Side-chain changes in an antibody Fv modelled against an XRE-family transcriptional regulator

The target is a transcriptional regulator from Pseudomonadaceae that contains an XRE-family helix-turn-helix domain. Its site is mostly helical, combining small hydrophobic residues with a basic edge, an acidic edge and a short loop.

Target sequence: MDLKQAFGVALRQLRNKRNLSQEDFSDISSRTYMSSLERGLKSPTIDKIQQISDVLEIHPVSIMVATYLAGNPGTTIEALFERVESDLDVVDC

Starting Fv: VH: QVQLLQSGAELVRPGSSVKISCKASGYDFTILFMHWVKQRPGQGLEWIGQIFPFNGSTHYNGNFRDKATLTADKSSSTAYMHLSSLTSEDSAVYFCARTDIFTNSFDYWGQGTLVTVSA VL: DIQMTQSPASLSVSVGETVTITCRASENIRRGLIWYQQKQGKSPQLLVYAASKLADGVPSRFSGSGSGTQYSLKINSLQSEDFGSYYCQHGRKFPFTFGAGTKLEIK

A model of the two together, with the target as the first chain:
């Protein structure tokens, strides 16, 4: 599954979890663009990710976490966060 | 309303196989993980494996890799578990259960399918 | 594989008492600890996830706590509907594993 497909799956899951329709994003994007994202046809900008996260009422990093987990079903959020913490420790050093 | 409806009880002979179904409704079957869990009388719960119906990818508990095969049919929103080379150790109730990608918790379970392996 | 050691195996108590069930993981599970209730003849039902978060519809008399390798489920002011079996599970990495269970019985 490529990254655009993984983002689309994650976005649909998060939107459904919030009980939102694609029309509920109309203030920040067209329904056609939202549909294209969920079908894995478009790659959103960082600014678009922020706007989407505001509508979902979640941190934008959470969308990216969901994207990675959807693209890598053999891992867990706990394992991912362990790796992230390790990476940031190396950078801090 | 989310529902996982499993196929009925099976009475089978040693050495045979069985296929258990789990029909999902009330949510998007393709984007959540489906899991299978074994419960033998008096022995608690044992995780069998996971399938992602979106693309059919699977992960198995090593104890079940040669025993269980998980599949999913997106058009019918149905997950399947095939158990092969049955022995008395396979007599159990088998559950399907779903989870999302964040919590690794099984928030909805099927009603269970009793498999009895008897000579 | 991560081993989940659950205790006690059984507990005989009266309505109104406070109960604590413990679960120890053989390695750090980073609060990836889940609790289920299973009544006889029924499927398990989610009670607690992420160590301490109550699932929807679970009464506030249930609470989960812990971190690292040590976790607990507490039931305050036990009700008659709370009797049954309780299982912990980790979700830290595959394979997921369960504790052996705690059978909660009426005294």
């Amino acid at each position: 599954m490529d990254l655009k497909q993984a983002f689309g799956v994650a976005l649909r899951q998060l939107r459904n979890k919030r009980n939102l329709s694609q029309e509920d994003f109309s203030d920040i994007s067209s329904r056609t663009y939202m549909s294209s994202l969920e079908r894995g046809l478009k790659s959103p900008t960082i600014d678009k990710i922020q706007q989407i996260s505001d509508v979902l009422e979640i941190h934008p990093v959470s969308i990216m976490v969901a994207t990675y987990l959807a693209g890598n079903p053999g891992t867990t959020i706990e394992a991912l966060f362990e790796r992230v913490e390790s990476d940031l420790d190396v950078v801090d050093c | 309303q989310v529902q996982l409806l499993q196929s009925g009880a099976e009475l089978v002979r040693p050495g045979s196989s069985v296929k258990i179904s789990c029909k999902a409704s009330g949510y998007d079957f393709t984007i959540l993980f489906m899991h299978w869990v074994k419960q033998r009388p008096g022995q608690g719960l044992e995780w069998i494996g996971q399938i992602f119906p979106f693309n059919g990818s699977t992960h198995y508990n090593g104890n079940f890799r040669d025993k269980a095969t998980l599949t999913a049919d997106k058009s019918s929103s149905t997950a399947y578990m095939h158990l092969s080379s049955l022995t008395s150790e396979d007599s159990a109730v088998y559950f399907c259960a779903r989870t999302d990608i964040f919590t690794n918790s099984f928030d909805y379970w099927g009603q269970g399918t009793l498999v009895t392996v008897s000579a | 594989d991560i081993q989940m050691t659950q205790s006690p195996a059984s507990l005989s108590v009266s309505v109104g008492e406070t109960v604590t069930i413990t679960c120890r993981a053989s390695e750090n599970i980073r609060r990836g600890l889940i609790w289920y209730q299973q009544k006889q003849g029924k499927s398990p039902q989610l009670l607690v996830y992420a160590a301490s978060k109550l699932a929807d519809g679970v009464p506030s008399r249930f609470s989960g706590s812990g971190s690292g390798t040590q976790y607990s489920l507490k039931i305050n002011s036990l009700q008659s509907e709370d009797f049954g079996s309780y299982y912990c599970q980790h979700g830290r990495k595959f394979p997921f594993t369960f504790g052996a269970g705690t059978k909660l019985e009426i005294k």

Binder residues are marked HC (heavy chain) or LC (light chain) and numbered sequentially along each chain; unmarked residues are the target's. All structures and binding effects are predictions from modelled interfaces, not measurements. Each round is compared with the working design, the best so far, and its changes are dropped unless stated otherwise.

1. If we introduce HC I101A and LC F96Y, we see far looser predicted binding. In the starting design, HC Ile101 in CDR-H3 packs against Gln13 and Ala66, and LC Phe96 in CDR-L3 against Thr76. Alanine removes hydrophobic bulk and tyrosine adds a polar hydroxyl. Either might disturb the fit, but no reliable complex emerges to show which.

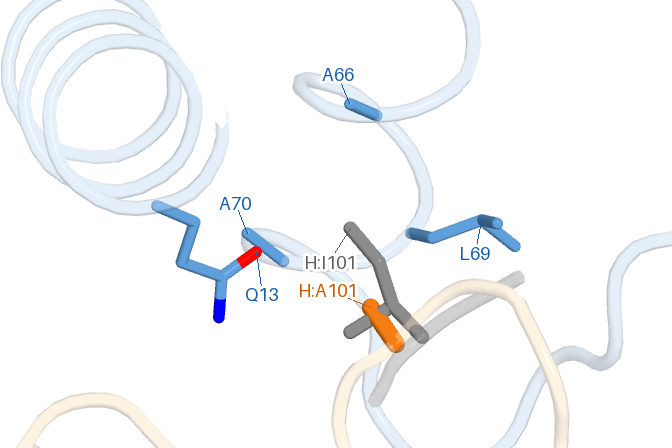
HC I101A near Gln13, Ala66, Leu69 and Ala70, with the old side chain gray, the new one orange and target residues blue. Here and below, any dashes link polar atoms that lie close in one sampled model; the text follows the consensus of the predictions, so the two can differ.

2. With HC I31Y and LC K93F in place, predicted binding is weaker than for the working design. HC Tyr31 in CDR-H1 keeps isoleucine's contacts with Val9 and Arg12 and its backbone hydrogen bond to Gln13, but no longer packs against Gln13. LC Phe93 reaches Ala79 just as LC Arg92 loses it, so the added rings appear to gain little.

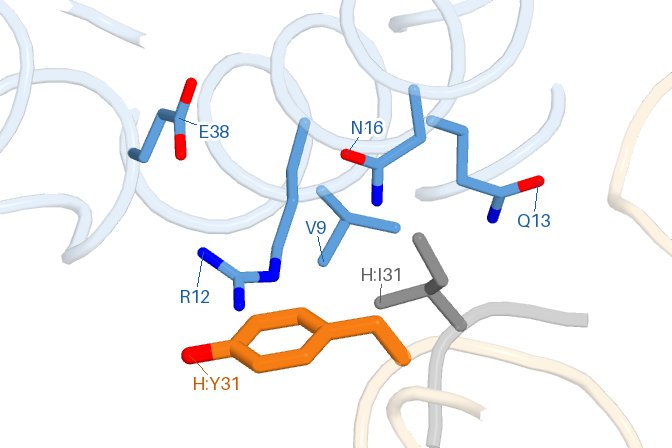
HC I31Y with Val9, Arg12, Gln13 and Asn16.

3. Modelling suggests that, upon HC I101L and LC R92Y, the binder gains affinity. HC Leu101 retains Gln13 and exchanges Ala66 for Val9, Ala10 and Ala70; branching farther from the backbone may suit this surface of small hydrophobic residues. LC Tyr92 keeps the backbone hydrogen bond to Thr76, loses Ala79, and replaces the salt bridge to Glu82 with a hydrogen bond. Both changes are carried forward.

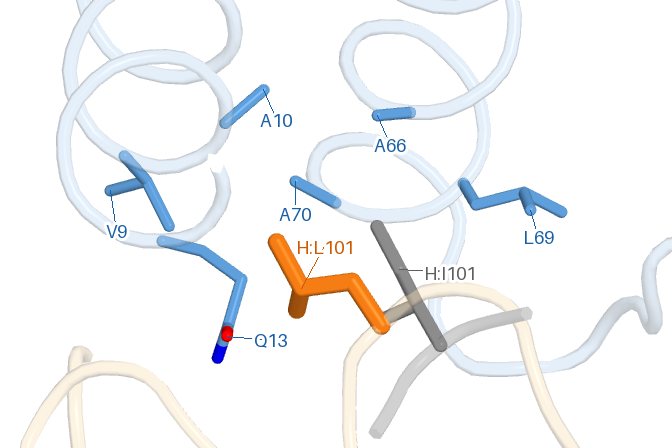
HC I101L among Val9, Ala10, Gln13, Ala66 and Ala70.

4. Introducing HC F54Y, HC L101I and LC G32A gives looser predicted binding. HC Tyr54 in CDR-H2 adds Gln5 to its contacts with Met1 and Val9, and LC Ala32 settles against Glu78, which glycine only grazed. However, HC Ile101 gives up Val9, Ala10 and Ala70 for Ala66, a loss that may outweigh those additions.

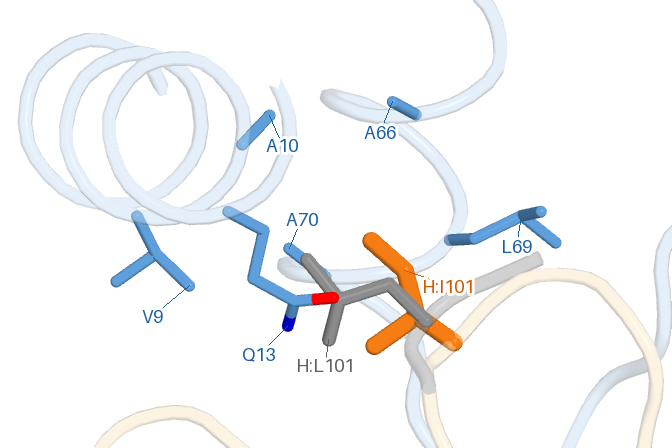
HC L101I beside Val9, Ala10, Gln13, Ala66 and Ala70.

5. With HC L32Y and HC L101I, modelled binding is weaker than for the working design. HC Tyr32 rests on Gln13, as leucine did. HC Ile101 gains Ala66 and a backbone hydrogen bond to Gln13 but loses Val9 and Ala70. Isoleucine, shared with the previous round, is a plausible cause, though it is not tested alone.

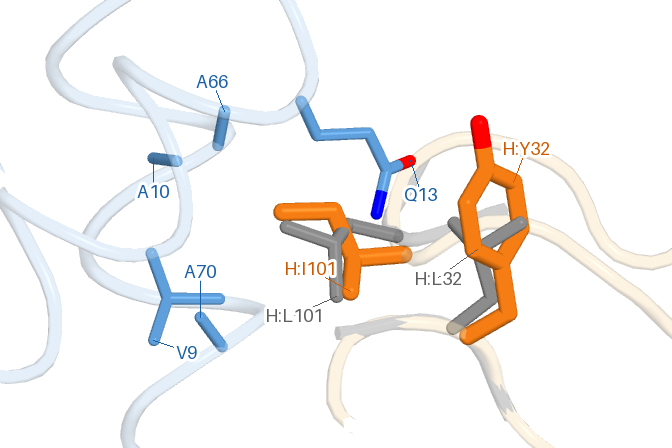
HC L101I and HC L32Y with Val9, Ala10, Gln13, Ala66 and Ala70.

6. Upon HC D28Q and HC H59Q, the binder is predicted to lose affinity. Neutral HC Gln28 in CDR-H1 trades the salt bridge with Arg12 for packing against it and a hydrogen bond to Asn16. HC Gln59 in CDR-H2 retains Gly74 but loses Pro73, against which the histidine ring lay. Either loss could matter.

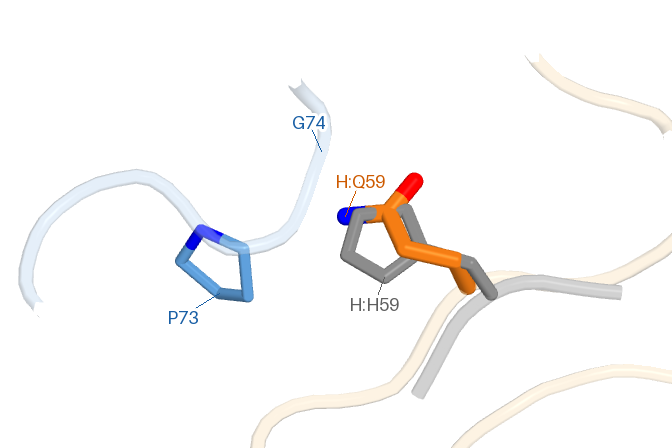
HC H59Q beside Pro73 and Gly74.

7. If we introduce HC D28T and LC G91D, predicted binding becomes far looser. The model cannot place this variant reliably, so explanations are tentative. Threonine cannot form the salt bridge to Arg12, while aspartate adds bulk and negative charge where LC Gly91 skirted Thr76 and the acidic Glu78.

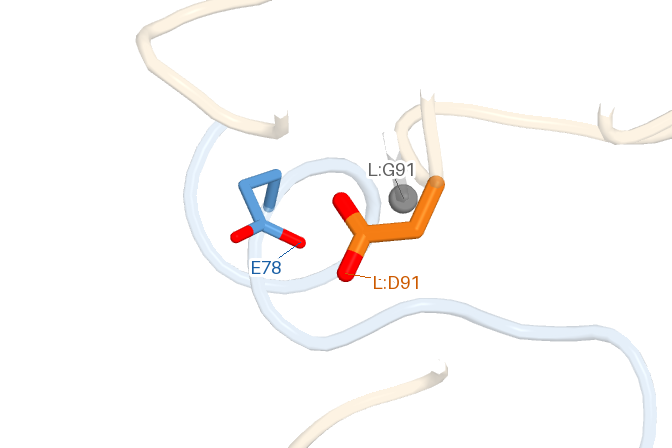
LC G91D near Glu78.

8. With HC D28H and HC F33Y in place, binding is expected to be much weaker than for the working design. Histidine removes the negative charge facing Arg12, and tyrosine adds a hydroxyl to the CDR-H1 ring that packed against Pro73. No trustworthy arrangement is found to separate their effects.

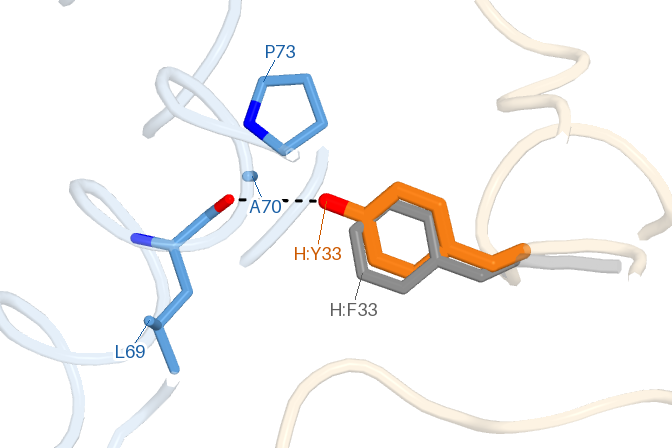
HC F33Y with Leu69, Ala70 and Pro73.

9. Modelling suggests that, upon HC F33W and LC G32R, the binder loses much of its affinity. Both enlarge a residue, the first against Pro73 and the second near Glu78. Arginine could in principle pair with that glutamate, but the complex is too uncertain to inspect. Crowding at either position is one possibility.

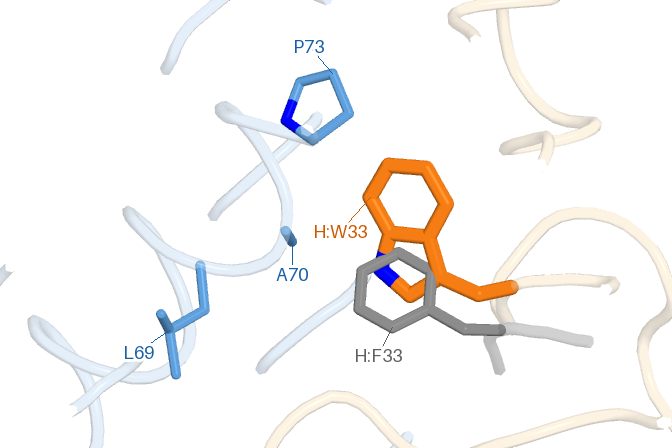
HC F33W near Leu69, Ala70 and Pro73.

10. Introducing HC L101F and HC F102Y yields looser predicted binding. HC Phe101 touches the same residues as leucine, whereas HC Tyr102 leaves Leu14 and Ala66 for Ile77, perhaps because its hydroxyl suits those nonpolar neighbours poorly. Elsewhere, HC His59 loses Pro73 and LC Phe94 gains Thr75 and Thr76.

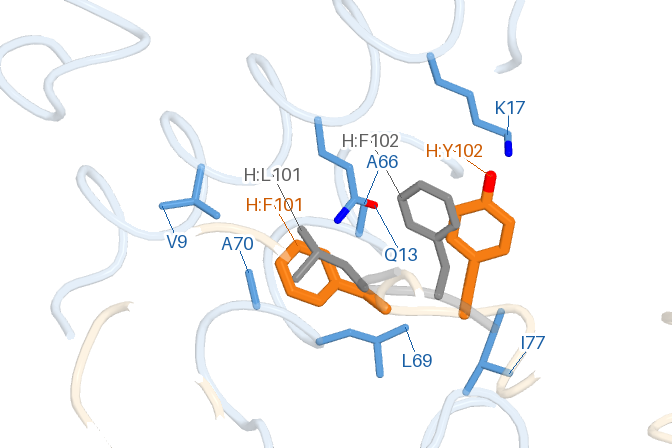
HC L101F and HC F102Y with Val9, Gln13, Ala66, Ala70 and Ile77.

11. With HC L32Y, HC F54Y and LC F94L, predicted binding is stronger than for the working design. Each keeps its predecessor's partners: Gln13 for HC Tyr32, Met1 and Val9 for HC Tyr54, and Gly74 for LC Leu94. HC Asp100 adds packing against Lys17, while HC Phe102 loses Ala66 and LC Phe96 loses Thr76. These contacts do not explain the gain. Each tyrosine previously appeared alongside HC Ile101, which may have masked a benefit, but LC Leu94 could equally be responsible. All three are carried forward.

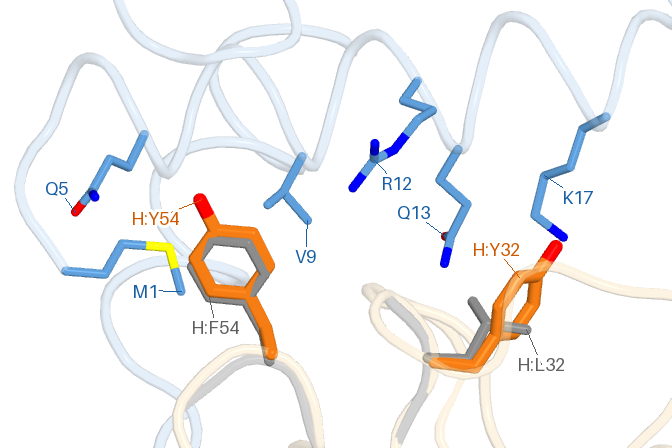
HC F54Y and HC L32Y with Met1, Gln5, Val9 and Gln13.

12. Upon HC L101I and HC F102L, the binder loses affinity in the model. HC Ile101 exchanges Val9 for Ala66, and the smaller HC Leu102 leaves Leu14 and Lys17, also for Ala66. Converging on one alanine may cover the hydrophobic surface less well, although HC Phe52 gains Val9 and LC Phe96 recovers Thr76.

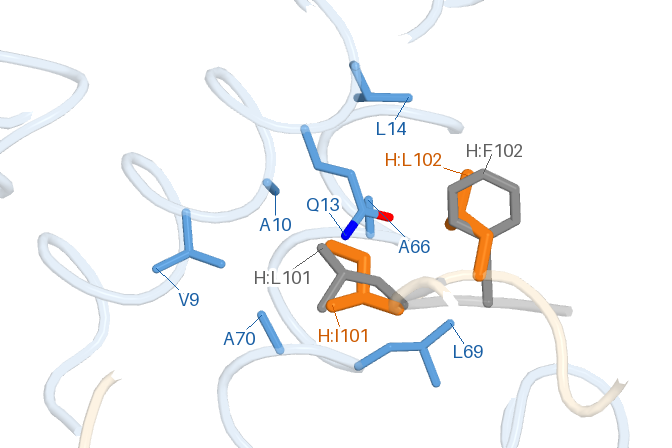
HC L101I and HC F102L among Val9, Ala10, Leu14, Ala66 and Ala70.

13. If we introduce HC D100E, F102L, N104P and S105A, we see tighter predicted binding. The longer HC Glu100 preserves the salt bridge to Lys17. HC Leu102 leaves Leu14 and Lys17 and now spans Val65, Ala66 and Ile77, a good match for an aliphatic side chain. HC Pro104 gives up Thr76 and only brushes Ile77, and HC Ala105, like serine, makes no lasting contact; these two may instead shape CDR-H3. HC Leu101 loses Val9, while LC Tyr92 gains Ala79. No single change can be credited, and all four are carried forward.

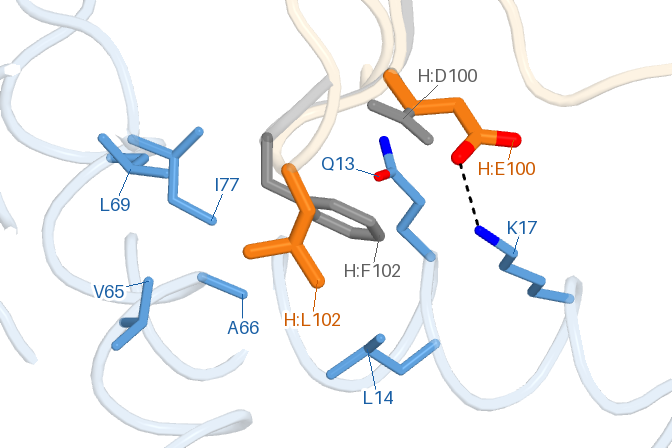
HC F102L and HC D100E with Leu14, Lys17, Val65, Ala66 and Ile77.

14. With HC Y32L, N55D, L101I and L102F in place, modelled binding is weaker than for the working design. HC Leu32 still meets Gln13, HC Asp55 remains marginal at Met1, and HC Ile101 adds Ala66. The clearest shift is at HC Phe102, which abandons Val65, Ala66 and Ile77 for Gln13, Leu14 and Lys17. That more polar setting may reward a hydrophobic side chain less.

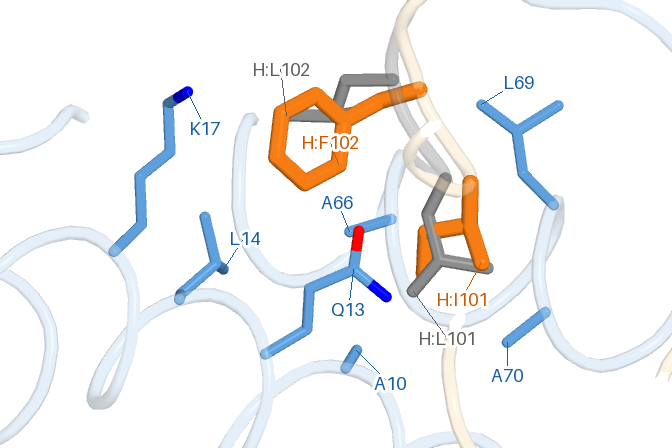
HC L101I and HC L102F with Gln13, Leu14, Lys17, Ala66 and Ala70.

15. Modelling suggests that, upon HC I31F and HC L102Q, affinity falls sharply. HC Phe31 stops packing against Gln13, as tyrosine did in round 2. HC Gln102 hydrogen-bonds to Gln13 and touches Ala66 and Leu69 but loses Val65 and Ile77, probably a poor trade of hydrophobic contact for a polar one. HC Tyr32, HC Tyr54 and HC Leu101 also lose packing, suggesting a wider disturbance.

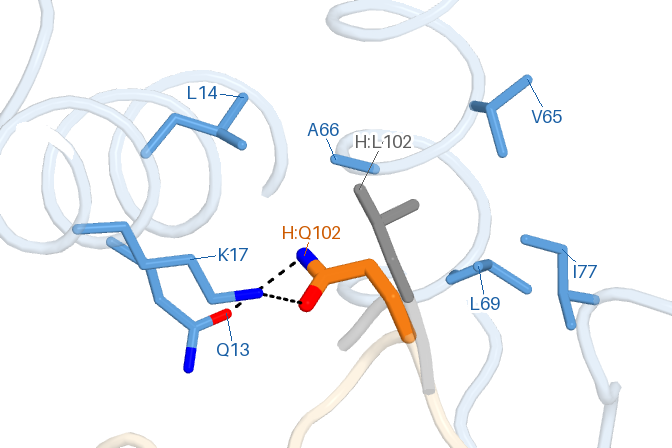
HC L102Q with Gln13, Val65, Ala66, Leu69 and Ile77.

16. Introducing HC D28I, HC N55E, LC R30K and LC Y92K leaves predicted binding about steady. HC Ile28 packs against Arg12 without the salt bridge, while HC Glu55 gains a hydrogen bond to the Met1 backbone. LC Lys30 in CDR-L1 preserves arginine's salt bridge to Glu85, and LC Lys92 forms one with Glu82 but loses Ala79. Gains and losses may cancel, and the working design stands.

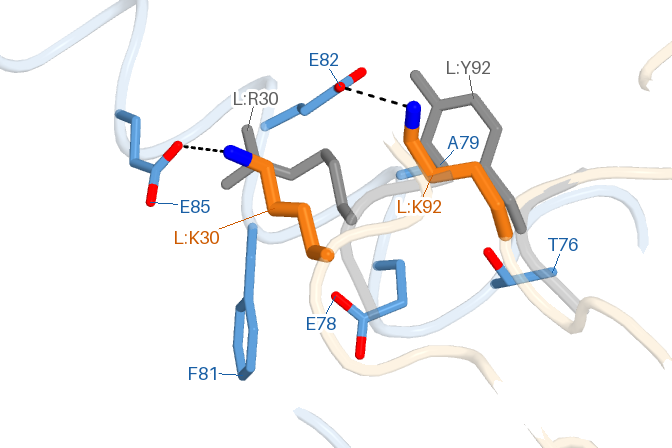
LC Y92K and LC R30K facing Thr76, Glu78, Ala79, Glu82 and Glu85.

17. With HC T99S, HC L101I, HC T103S and LC L94F, predicted binding is about the same as for the working design, which is retained. Neither serine makes steady contact, just as neither threonine did, and LC Phe94 meets Gly74 as leucine did. HC Ile101 exchanges Ala10 for Ala66 and Leu69. Any penalty for isoleucine therefore seems to depend on its surroundings.

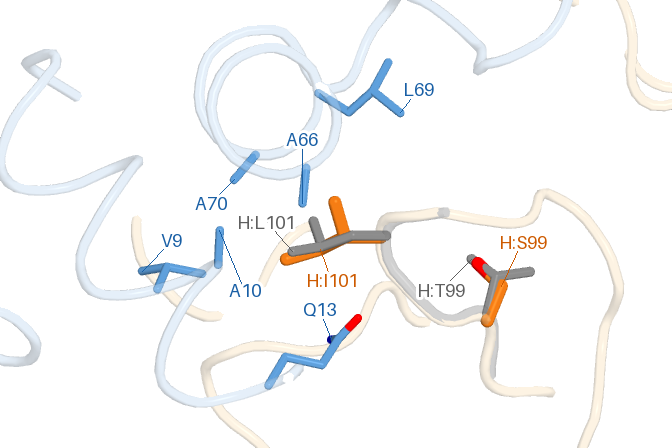
HC L101I and HC T99S with Ala10, Gln13, Ala66, Leu69 and Ala70.

The best design overall comes from round 13. It carries HC L32Y, F54Y, D100E, I101L, F102L, N104P and S105A with LC R92Y and F94L, and is predicted to bind far better than the starting Fv, through a confidently modelled interface.

Final Fv: VH: QVQLLQSGAELVRPGSSVKISCKASGYDFTIYFMHWVKQRPGQGLEWIGQIFPYNGSTHYNGNFRDKATLTADKSSSTAYMHLSSLTSEDSAVYFCARTELLTPAFDYWGQGTLVTVSA VL: DIQMTQSPASLSVSVGETVTITCRASENIRRGLIWYQQKQGKSPQLLVYAASKLADGVPSRFSGSGSGTQYSLKINSLQSEDFGSYYCQHGYKLPFTFGAGTKLEIK

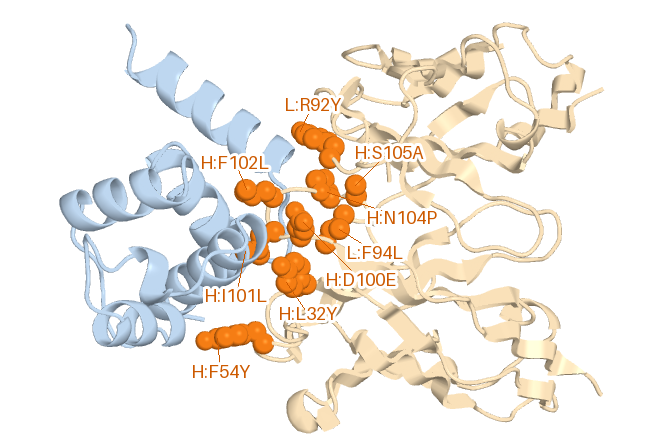
The whole final complex, with the target pale blue, the binder pale orange and side chains that differ from the start as orange spheres.

Against this target, the predictions favor an aliphatic CDR-H3 tip, with HC Leu101 over Ala10, Gln13 and Ala70, and HC Leu102 over Val65, Ala66 and Ile77. Around it, the favored design holds HC Ile31 and HC Tyr32 against Gln13, HC Tyr54 against Met1 and Val9, and HC Phe33 and HC His59 against Pro73. The edges take complementary partners: an acid at HC 100 for Lys17, a base at LC 30 for Glu85, and at LC 92 a tyrosine or possibly lysine for Glu82. Aspartate at HC 28 suits Arg12, although its loss can be tolerated alongside other changes.

Because changes always come in groups, the cautions are inferences. The predictions disfavor designs with aromatics at HC 31, larger rings at HC 33, alanine at HC 101, polar side chains at HC 102, or charged residues replacing LC Gly32 and LC Gly91 beside Glu78.